The starting design is a nanobody that lies against a mostly helical surface of its target, a hemerythrin family protein from Treponema. Every structure and outcome here is computed, so the verdicts reflect predicted interfaces and not measured affinities.

Target sequence: MSEIKGFEWEDSLSVGYNTIDLHHKKLLTIMGQFKDLFDLPQEEYKLKIGKILKNLSDYTYYHFEEEEKVMKEYGYPYLKEHAEIHKSFIKKIREAIVPLASGNIETGLQFYDFLGRWLVEHIAGADHDWAEYIHKEHPEAQF

Starting nanobody: QVQLQESGGGLVQAGGSLRLSCAASGNISSLKGMGWYRQAPGKEREFVAAIYSSGFTLYADSVKGRFTISRDNAKNTVYLQMNSLKPEDTAVYYCASNGFRYWGQGTQVTVSS

Co-folded model of the target and the binder:
């Protein structure tokens, strides 16, 4: 339990836009708070997991909305497809809140691992693709 | 640099099954995730399912429970198993890289009532 994989910010995750990089850093911070729960006794874990998942869900929703606004502002051609992925992911987080709040640490750890791996892959892949489009088509864009 | 080729489309009766394949070739080390999208006549293209290198999967609500996305890393191929097909599933199905940089040419799926 004490050697659980962390999902830490690395400069290679940067999309080259400060506002979005700060959102990604905040998401990784919330994942760190989620990770810290797995060091707790089962009873304390159960008391805290619901709030952490709610915070994660709410911040992820906010971040995705802000990201989609940027894609729309700068005419990213695949905004609709990217937003559908975002919507599906948010739904998966929200559907997990009640089961995980009533479950055990092992179930929470499995979900944590899935979330962290997805988040890093999404940032490094799909988020870099819309960012590369904006860097190329709107080189003076700042946000 | 990456080529995606769909296969497995065709005509099937309502309630039937089809399995679509998306084979990737070229500089595939840069691919992180793959997904399926579909476009019915007169409609916008819509998300169907995605699979990521970690094995994590996402599904549109309209296909959840009926469609299963999977990956064979040895063959660099992503599959979409489509069960309990409905006439509403009739569309051209496209595979795409997760960042939408690469798209296949599409395969027609027609579900008759």
């Amino acid at each position: 339990m004490s050697e659980i994989k962390g999902f830490e910010w690395e400069d290679s995750l940067s999309v080259g836009y400060n506002t979005i990089d700060l959102h990604h850093k905040k998401l990784l911070t919330i994942m760190g708070q989620f990770k810290d729960l797995f060091d707790l006794p089962q009873e304390e874990y159960k008391l805290k997991i619901g709030k952490i998942l709610k915070n994660l869900s709410d911040y992820t929703y906010y971040h995705f909305e802000e990201e989609e606004k940027v894609m729309k502002e700068y005419g990213y051609p695949y905004l609709k497809e990217h937003a559908e992925i975002h919507k599906s992911f948010i739904k998966k987080i929200r559907e997990a809140i009640v089961p995980l709040a009533s479950g055990n640490i092992e179930t929470g750890l499995q979900f944590y691992d899935f979330l962290g791996r997805w988040l890093v892959e999404h940032i490094a892949g799909a988020d870099h693709d819309w960012a590369e489009y904006i860097h190329k088509e709107h080189p003076e864009a700042q946000f | 640099q990456v080529q995606l080729q769909e296969s497995g489309g065709g005509l099937v009766q309502a309630g039937g099954s089809l399995r679509l394949s998306c084979a990737a070739s070229g500089n595939i080390s840069s691919l992180k995730g793959m997904g399926w999208y579909r476009q019915a006549p007169g409609k916008e293209r819509e998300f169907v399912a995605a699979i990521y290198s970690s094995g994590f999967t996402l599904y549109a609500d309209s296909v959840k429970g009926r469609f299963t996305i999977s990956r064979d890393n040895a063959k660099n191929t992503v599959y979409l198993q489509m069960n309990s097909l409905k006439p509403e599933d009739t569309a051209v199905y496209y595979c795409a890289s997760n960042g939408f940089r690469y798209w296949g040419q599409g395969t027609q799926v027609t579900v008759s009532s």

Numbering runs sequentially along each chain, without an antibody scheme. The nanobody's CDR2 loop rests on the target's Phe89, Lys92, Phe114, Trp118 and Glu121, while CDR3 reaches Tyr76, Tyr78, Glu81, His82, Asp129 and Glu132. The framework joins in, with Arg45 and Asp61 forming salt bridges to the target's Glu81 and Lys91.

Each candidate mutates the parent sequence, meaning the best design so far. Mutated positions always belong to the nanobody.

## Candidate 1: positions 52 and 100

Tyr52 in CDR2 packs against the target's Trp118 and Glu121, and Phe100 in CDR3 against Tyr78, Glu81 and His82. Can mutating tyrosine 52 to lysine and phenylalanine 100 to tyrosine beat the parent sequence in predicted binding?

No, it falls far short, with no reliable pose. Losing the ring beside Trp118 may hurt, as may the added hydroxyl at 100, but the effects cannot be separated.

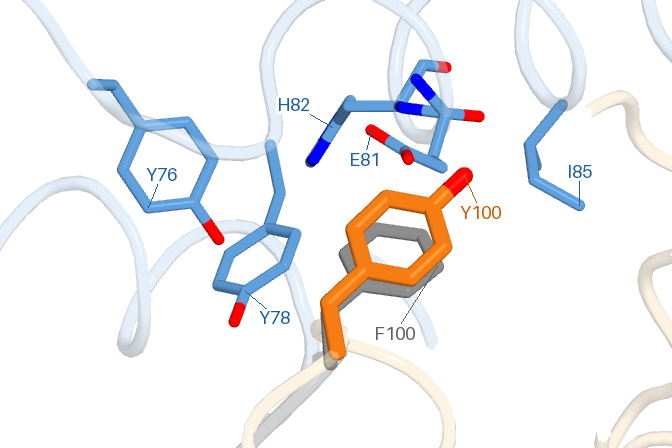
Phenylalanine 100 to tyrosine, overlaid on the parent's pose near Tyr78, Glu81 and His82, with the old side chain gray, the new one orange and target residues blue. Each close-up shows one of several predicted models, with close polar atoms joined by dashes; the text goes by what most predictions agree on, which may be fewer bonds.

## Candidate 2: position 99

Gly99 in CDR3 makes a backbone hydrogen bond to the target's Tyr76. Does mutating glycine 99 to leucine improve on the parent sequence?

No, predicted binding declines. The hydrogen bond goes and leucine only grazes the target's His122 and Ala126, although the nanobody's Glu44 gains a salt bridge to Lys80. The leucine seems to offer too little in return.

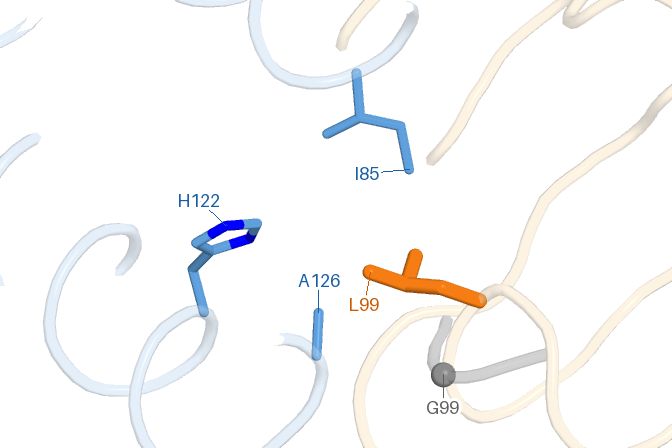
Glycine 99 to leucine near the target's Ile85, His122 and Ala126, with the parent overlaid on the new pose.

## Candidate 3: positions 52 and 57

In CDR2, Tyr52 leans on the target's Trp118 and Glu121, and the backbone of Thr57 hydrogen-bonds to Lys92. How does mutating tyrosine 52 to phenylalanine and threonine 57 to isoleucine change binding?

It erodes predicted binding. Both positions keep their contacts, and the nanobody's Glu44 and Ser54 even gain polar links to Lys80 and Glu121. Each mutation removes a hydroxyl, but the contacts do not explain the decline.

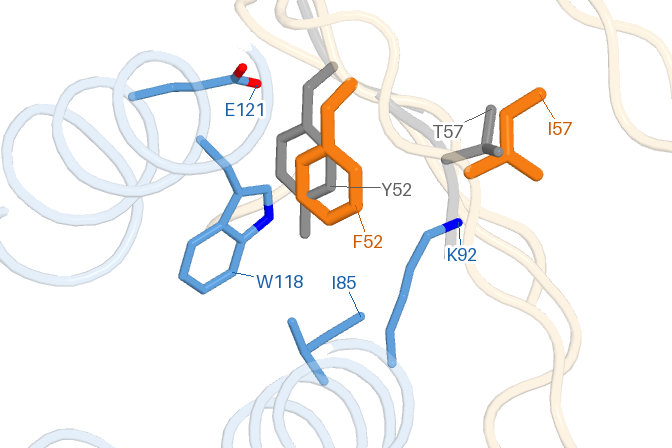
Tyrosine 52 to phenylalanine and threonine 57 to isoleucine, with the target's Lys92, Trp118 and Glu121.

## Candidate 4: position 101

Arg101 in CDR3 forms salt bridges with the target's Asp129 and Glu132. Can mutating arginine 101 to phenylalanine yield a stronger predicted binder?

No, it falls well behind and finds no dependable pose. A neutral ring cannot pair with these acids, and with the rest of the loop unchanged, probably nothing replaces that anchor.

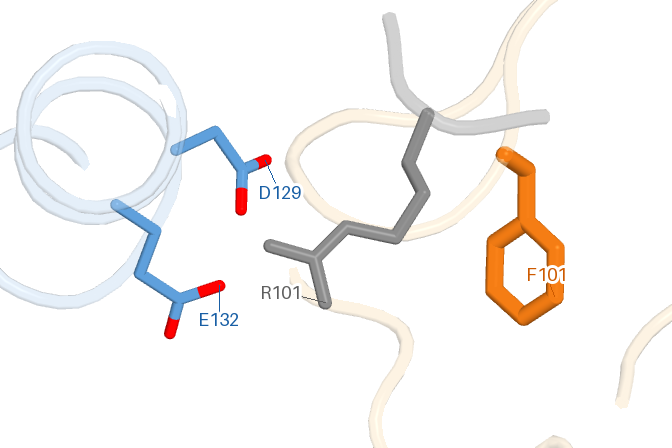
Arginine 101 to phenylalanine, overlaid on the parent's pose beside the target's Asp129 and Glu132.

## Candidate 5: positions 56 and 99

Phe56 in CDR2 nestles among the target's Phe89, Lys92, Phe114 and Trp118, while Gly99 hydrogen-bonds to Tyr76. Is binding improved by mutating phenylalanine 56 to lysine and glycine 99 to tryptophan?

No, predicted binding drops sharply, and the pose is uncertain. A charge probably suits that aromatic patch poorly, and tryptophan may crowd CDR3. Either could be responsible.

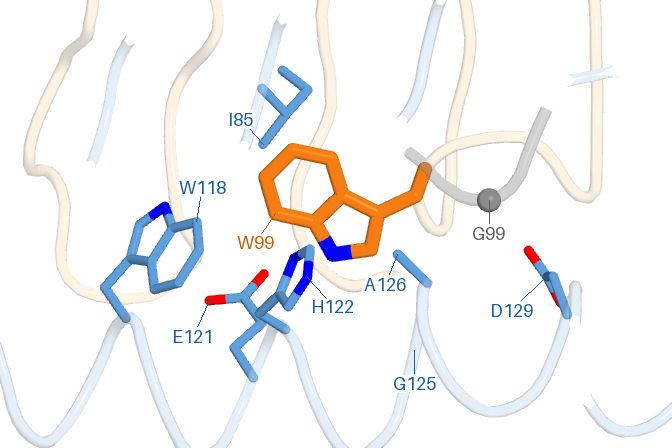
Glycine 99 to tryptophan, with the target's Trp118, Glu121, His122 and Asp129.

## Candidate 6: positions 53 and 100

Ser53 in CDR2 hydrogen-bonds to the target's Glu121 through backbone and side chain, and Phe100 lies against Tyr78, Glu81 and His82. What does mutating serine 53 to threonine and phenylalanine 100 to tyrosine do?

It badly weakens predicted binding, leaving no trustworthy pose. Both candidates with Tyr100 fare poorly, which casts suspicion on it, but neither tests it alone. Threonine's extra methyl could also disturb the bonds to Glu121.

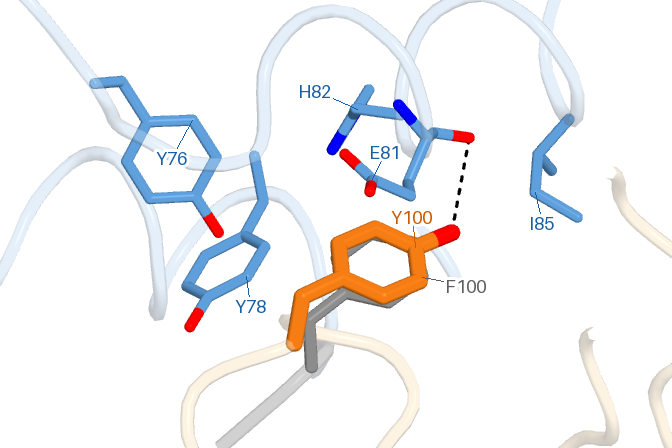
Phenylalanine 100 to tyrosine, with the target's Tyr76, Tyr78, Glu81 and His82.

## Candidate 7: position 33

Gly33 in CDR1 just brushes the target's Glu121. Can mutating glycine 33 to arginine out-bind the parent sequence in the prediction?

No, it does far worse and has no settled pose. Arginine could in principle pair with the glutamate, but there may be no room for so long a side chain.

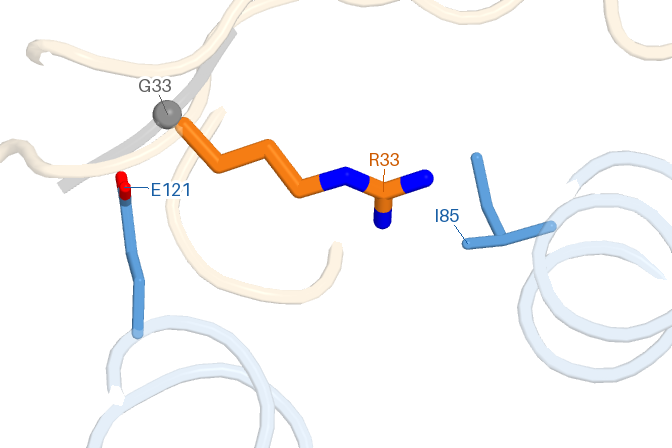
Glycine 33 to arginine, overlaid on the parent's pose near the target's Ile85 and Glu121.

## Candidate 8: position 99

Gly99 touches the target's Tyr76 through its backbone. Compared with the parent sequence, does mutating glycine 99 to lysine improve binding?

No, predicted binding is about on a par, and the parent stays. Lysine gives up Tyr76 but lies along the target's Gly125 and Asp129 and forms a salt bridge with Glu132. Charge pairing plausibly offsets the loss, as leucine could not.

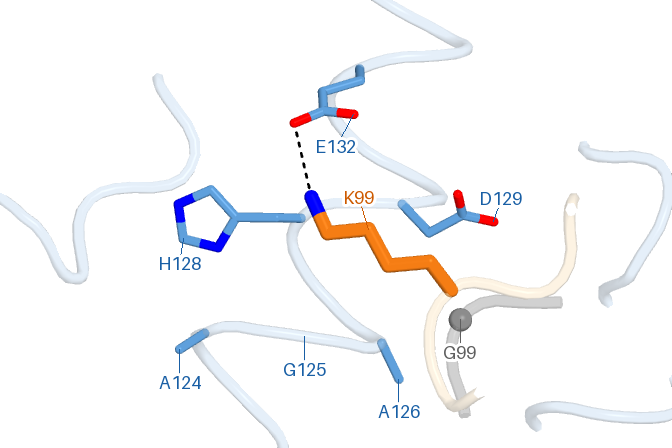
Glycine 99 to lysine, with the target's Gly125, Asp129 and Glu132.

## Candidate 9: position 100

Phe100 rests on the target's Tyr78, Glu81 and His82. How does mutating phenylalanine 100 to aspartate affect binding?

It erodes predicted binding severely, and no clear pose emerges. The likely costs are an emptied space where the ring sat and a negative charge next to Glu81.

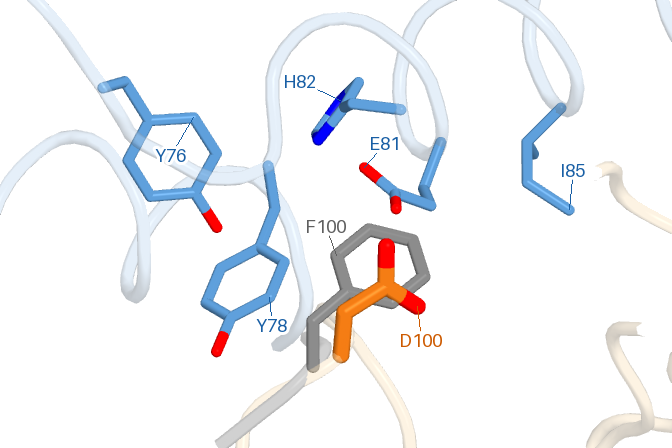
Phenylalanine 100 to aspartate, overlaid on the parent's pose near the target's Tyr78, Glu81 and His82.

## Candidate 10: position 52

Tyr52 sits against the target's Trp118 and Glu121. Can mutating tyrosine 52 to isoleucine overtake the parent sequence?

No, predicted binding falls far short, without a convincing pose. A short, branched side chain probably cannot cover Trp118 as a flat ring does. Among the substitutions here, only phenylalanine retains a pose, which fits that reading.

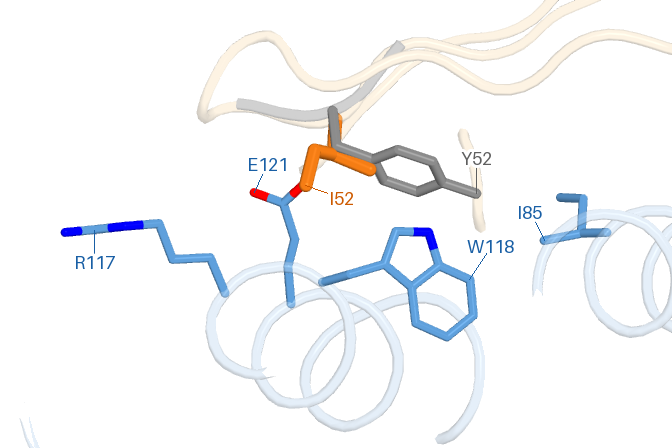
Tyrosine 52 to isoleucine, with the target's Arg117, Trp118 and Glu121.

## Candidate 11: position 56

Phe56 contacts the target's Phe89, Lys92, Phe114 and Trp118. Does mutating phenylalanine 56 to methionine improve binding?

Yes, predicted binding improves, and this becomes the parent sequence. Methionine touches the same residues, so the contacts alone do not explain the gain. Its flexible, nonpolar chain may fit among the rings more comfortably.

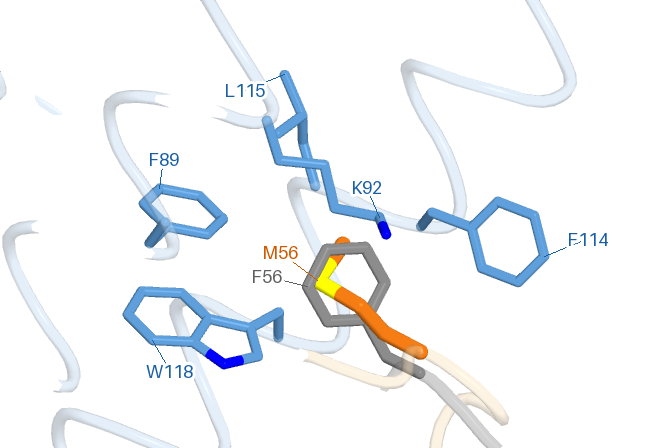
Phenylalanine 56 to methionine among the target's Phe89, Lys92, Phe114 and Trp118.

## Candidate 12: position 101

In the parent sequence, now carrying Met56, Arg101 pairs with the target's Asp129 and Glu132. What does mutating arginine 101 to tryptophan do to binding?

It greatly reduces predicted binding, and no pose is dependable. As with phenylalanine, a ring apparently cannot make up for the salt bridges in this version of the loop.

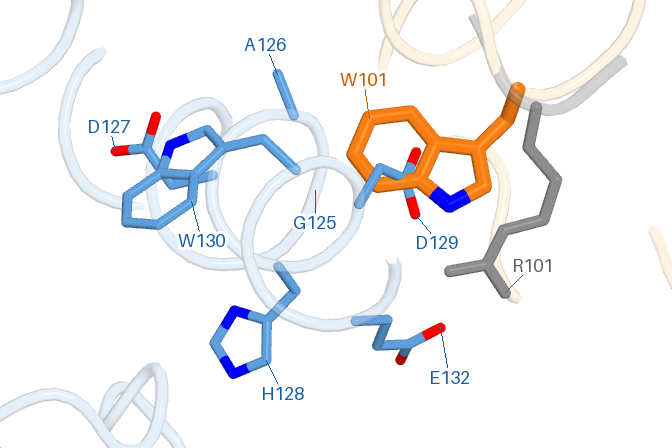
Arginine 101 to tryptophan, overlaid on the parent's pose near the target's Asp129, Trp130 and Glu132.

## Candidate 13: position 58

Leu58 in CDR2 packs against the target's Ile85, Ser88 and Lys92. Can mutating leucine 58 to tyrosine raise predicted binding?

No, it falls far below the parent sequence, with no credible pose. The longer, rigid side chain may not fit so close to the helix.

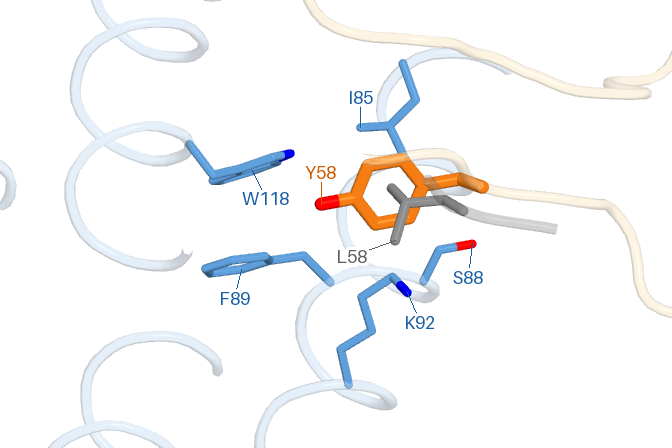
Leucine 58 to tyrosine, with the target's Ile85, Ser88, Phe89 and Lys92.

## Candidate 14: position 98

Asn98 in CDR3 lightly touches the target's Glu121, His122, Gly125, Ala126 and Asp129. Is binding better after mutating asparagine 98 to leucine?

Yes, predicted binding improves, and Leu98 joins Met56 in the parent sequence. Leucine itself only skims the target's Ile85 and Ala126. Elsewhere, the nanobody's Tyr37 hydrogen-bonds to the backbone of Glu81, Trp103 packs against Glu81, and Tyr59 gains a backbone hydrogen bond to Ser88, while Gly33 loses one to Glu121. The benefit may come from a small resettling of the whole nanobody.

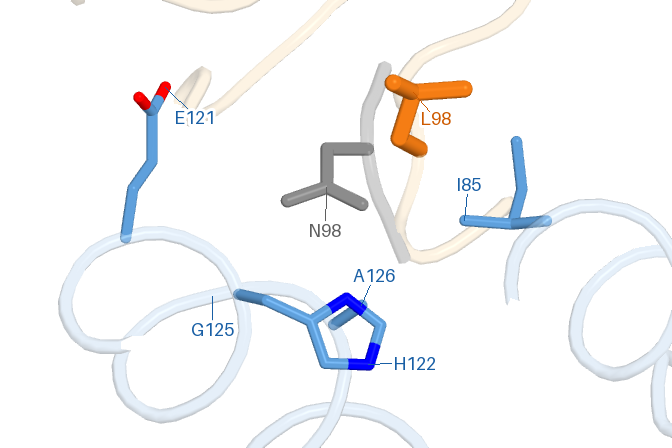
Asparagine 98 to leucine, with the target's Ile85, Glu121, His122 and Ala126.

## Candidate 15: positions 100 and 101

Phe100 lies on the target's Tyr78, Glu81 and His82, and Arg101 forms salt bridges with Asp129 and Glu132. How does mutating phenylalanine 100 to proline and arginine 101 to tryptophan change binding?

It boosts predicted binding, and both mutations are kept. Proline only grazes the target's Gly125 and Asp129, while tryptophan hydrogen-bonds to Tyr76 and packs against Tyr78, Glu81 and Asp129. The salt bridges disappear, as does Gly99's bond to Tyr76.

Tryptophan seems to take over much of the space Phe100 vacates, which could explain its poor showing in candidate 12. Proline may also reshape the loop, but it is never tested alone, and candidate 12 also lacks Leu98.

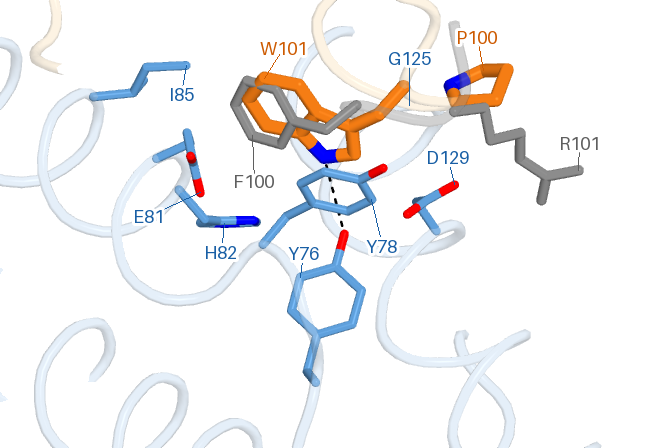
Phenylalanine 100 to proline and arginine 101 to tryptophan, with the target's Tyr76, Tyr78, Glu81 and Asp129.

## What does this target want?

The best design is candidate 15, carrying Met56, Leu98, Pro100 and Trp101. It has a confidently modelled interface and far better predicted binding than the start.

Final nanobody: QVQLQESGGGLVQAGGSLRLSCAASGNISSLKGMGWYRQAPGKEREFVAAIYSSGMTLYADSVKGRFTISRDNAKNTVYLQMNSLKPEDTAVYYCASLGPWYWGQGTQVTVSS

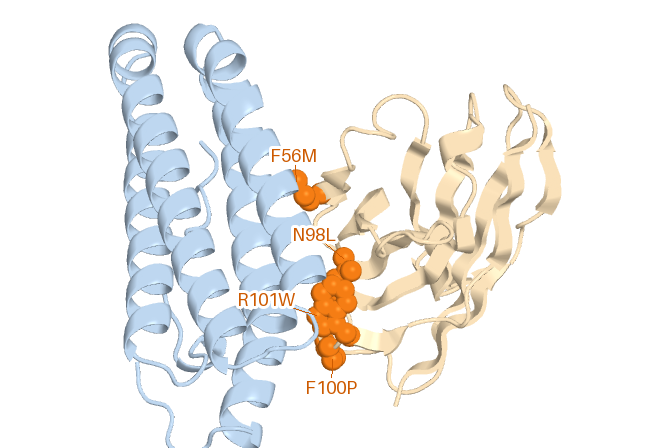
The final complex, with the target pale blue, the nanobody pale orange and the mutated side chains as orange spheres.

In CDR2, the predictions favor tyrosine at 52 against the target's Trp118, flexible, nonpolar methionine at 56 beside Phe114 and Trp118, and leucine at 58 against Ser88, Phe89 and Lys92. Ser53 keeps its hydrogen bonds to Glu121 in the best design.

In CDR3, they favor leucine at 98 and an aromatic ring against the target's Tyr78 and Glu81. Phe100 supplies that ring when Arg101 pairs with the nearby acids, but Trp101 alongside Pro100 does better. The framework's Tyr37, Arg45, Phe47, Asp61, Lys64 and Trp103 contact the target from Tyr78 to Glu95, though none is tested by mutation.

The predictions disfavor arginine at 33, isoleucine at 52, tyrosine at 58, leucine at 99 and aspartate at 100. They also argue against trading Arg101 for a ring while the rest of CDR3 stays unchanged, so neighboring positions in this loop are best considered together.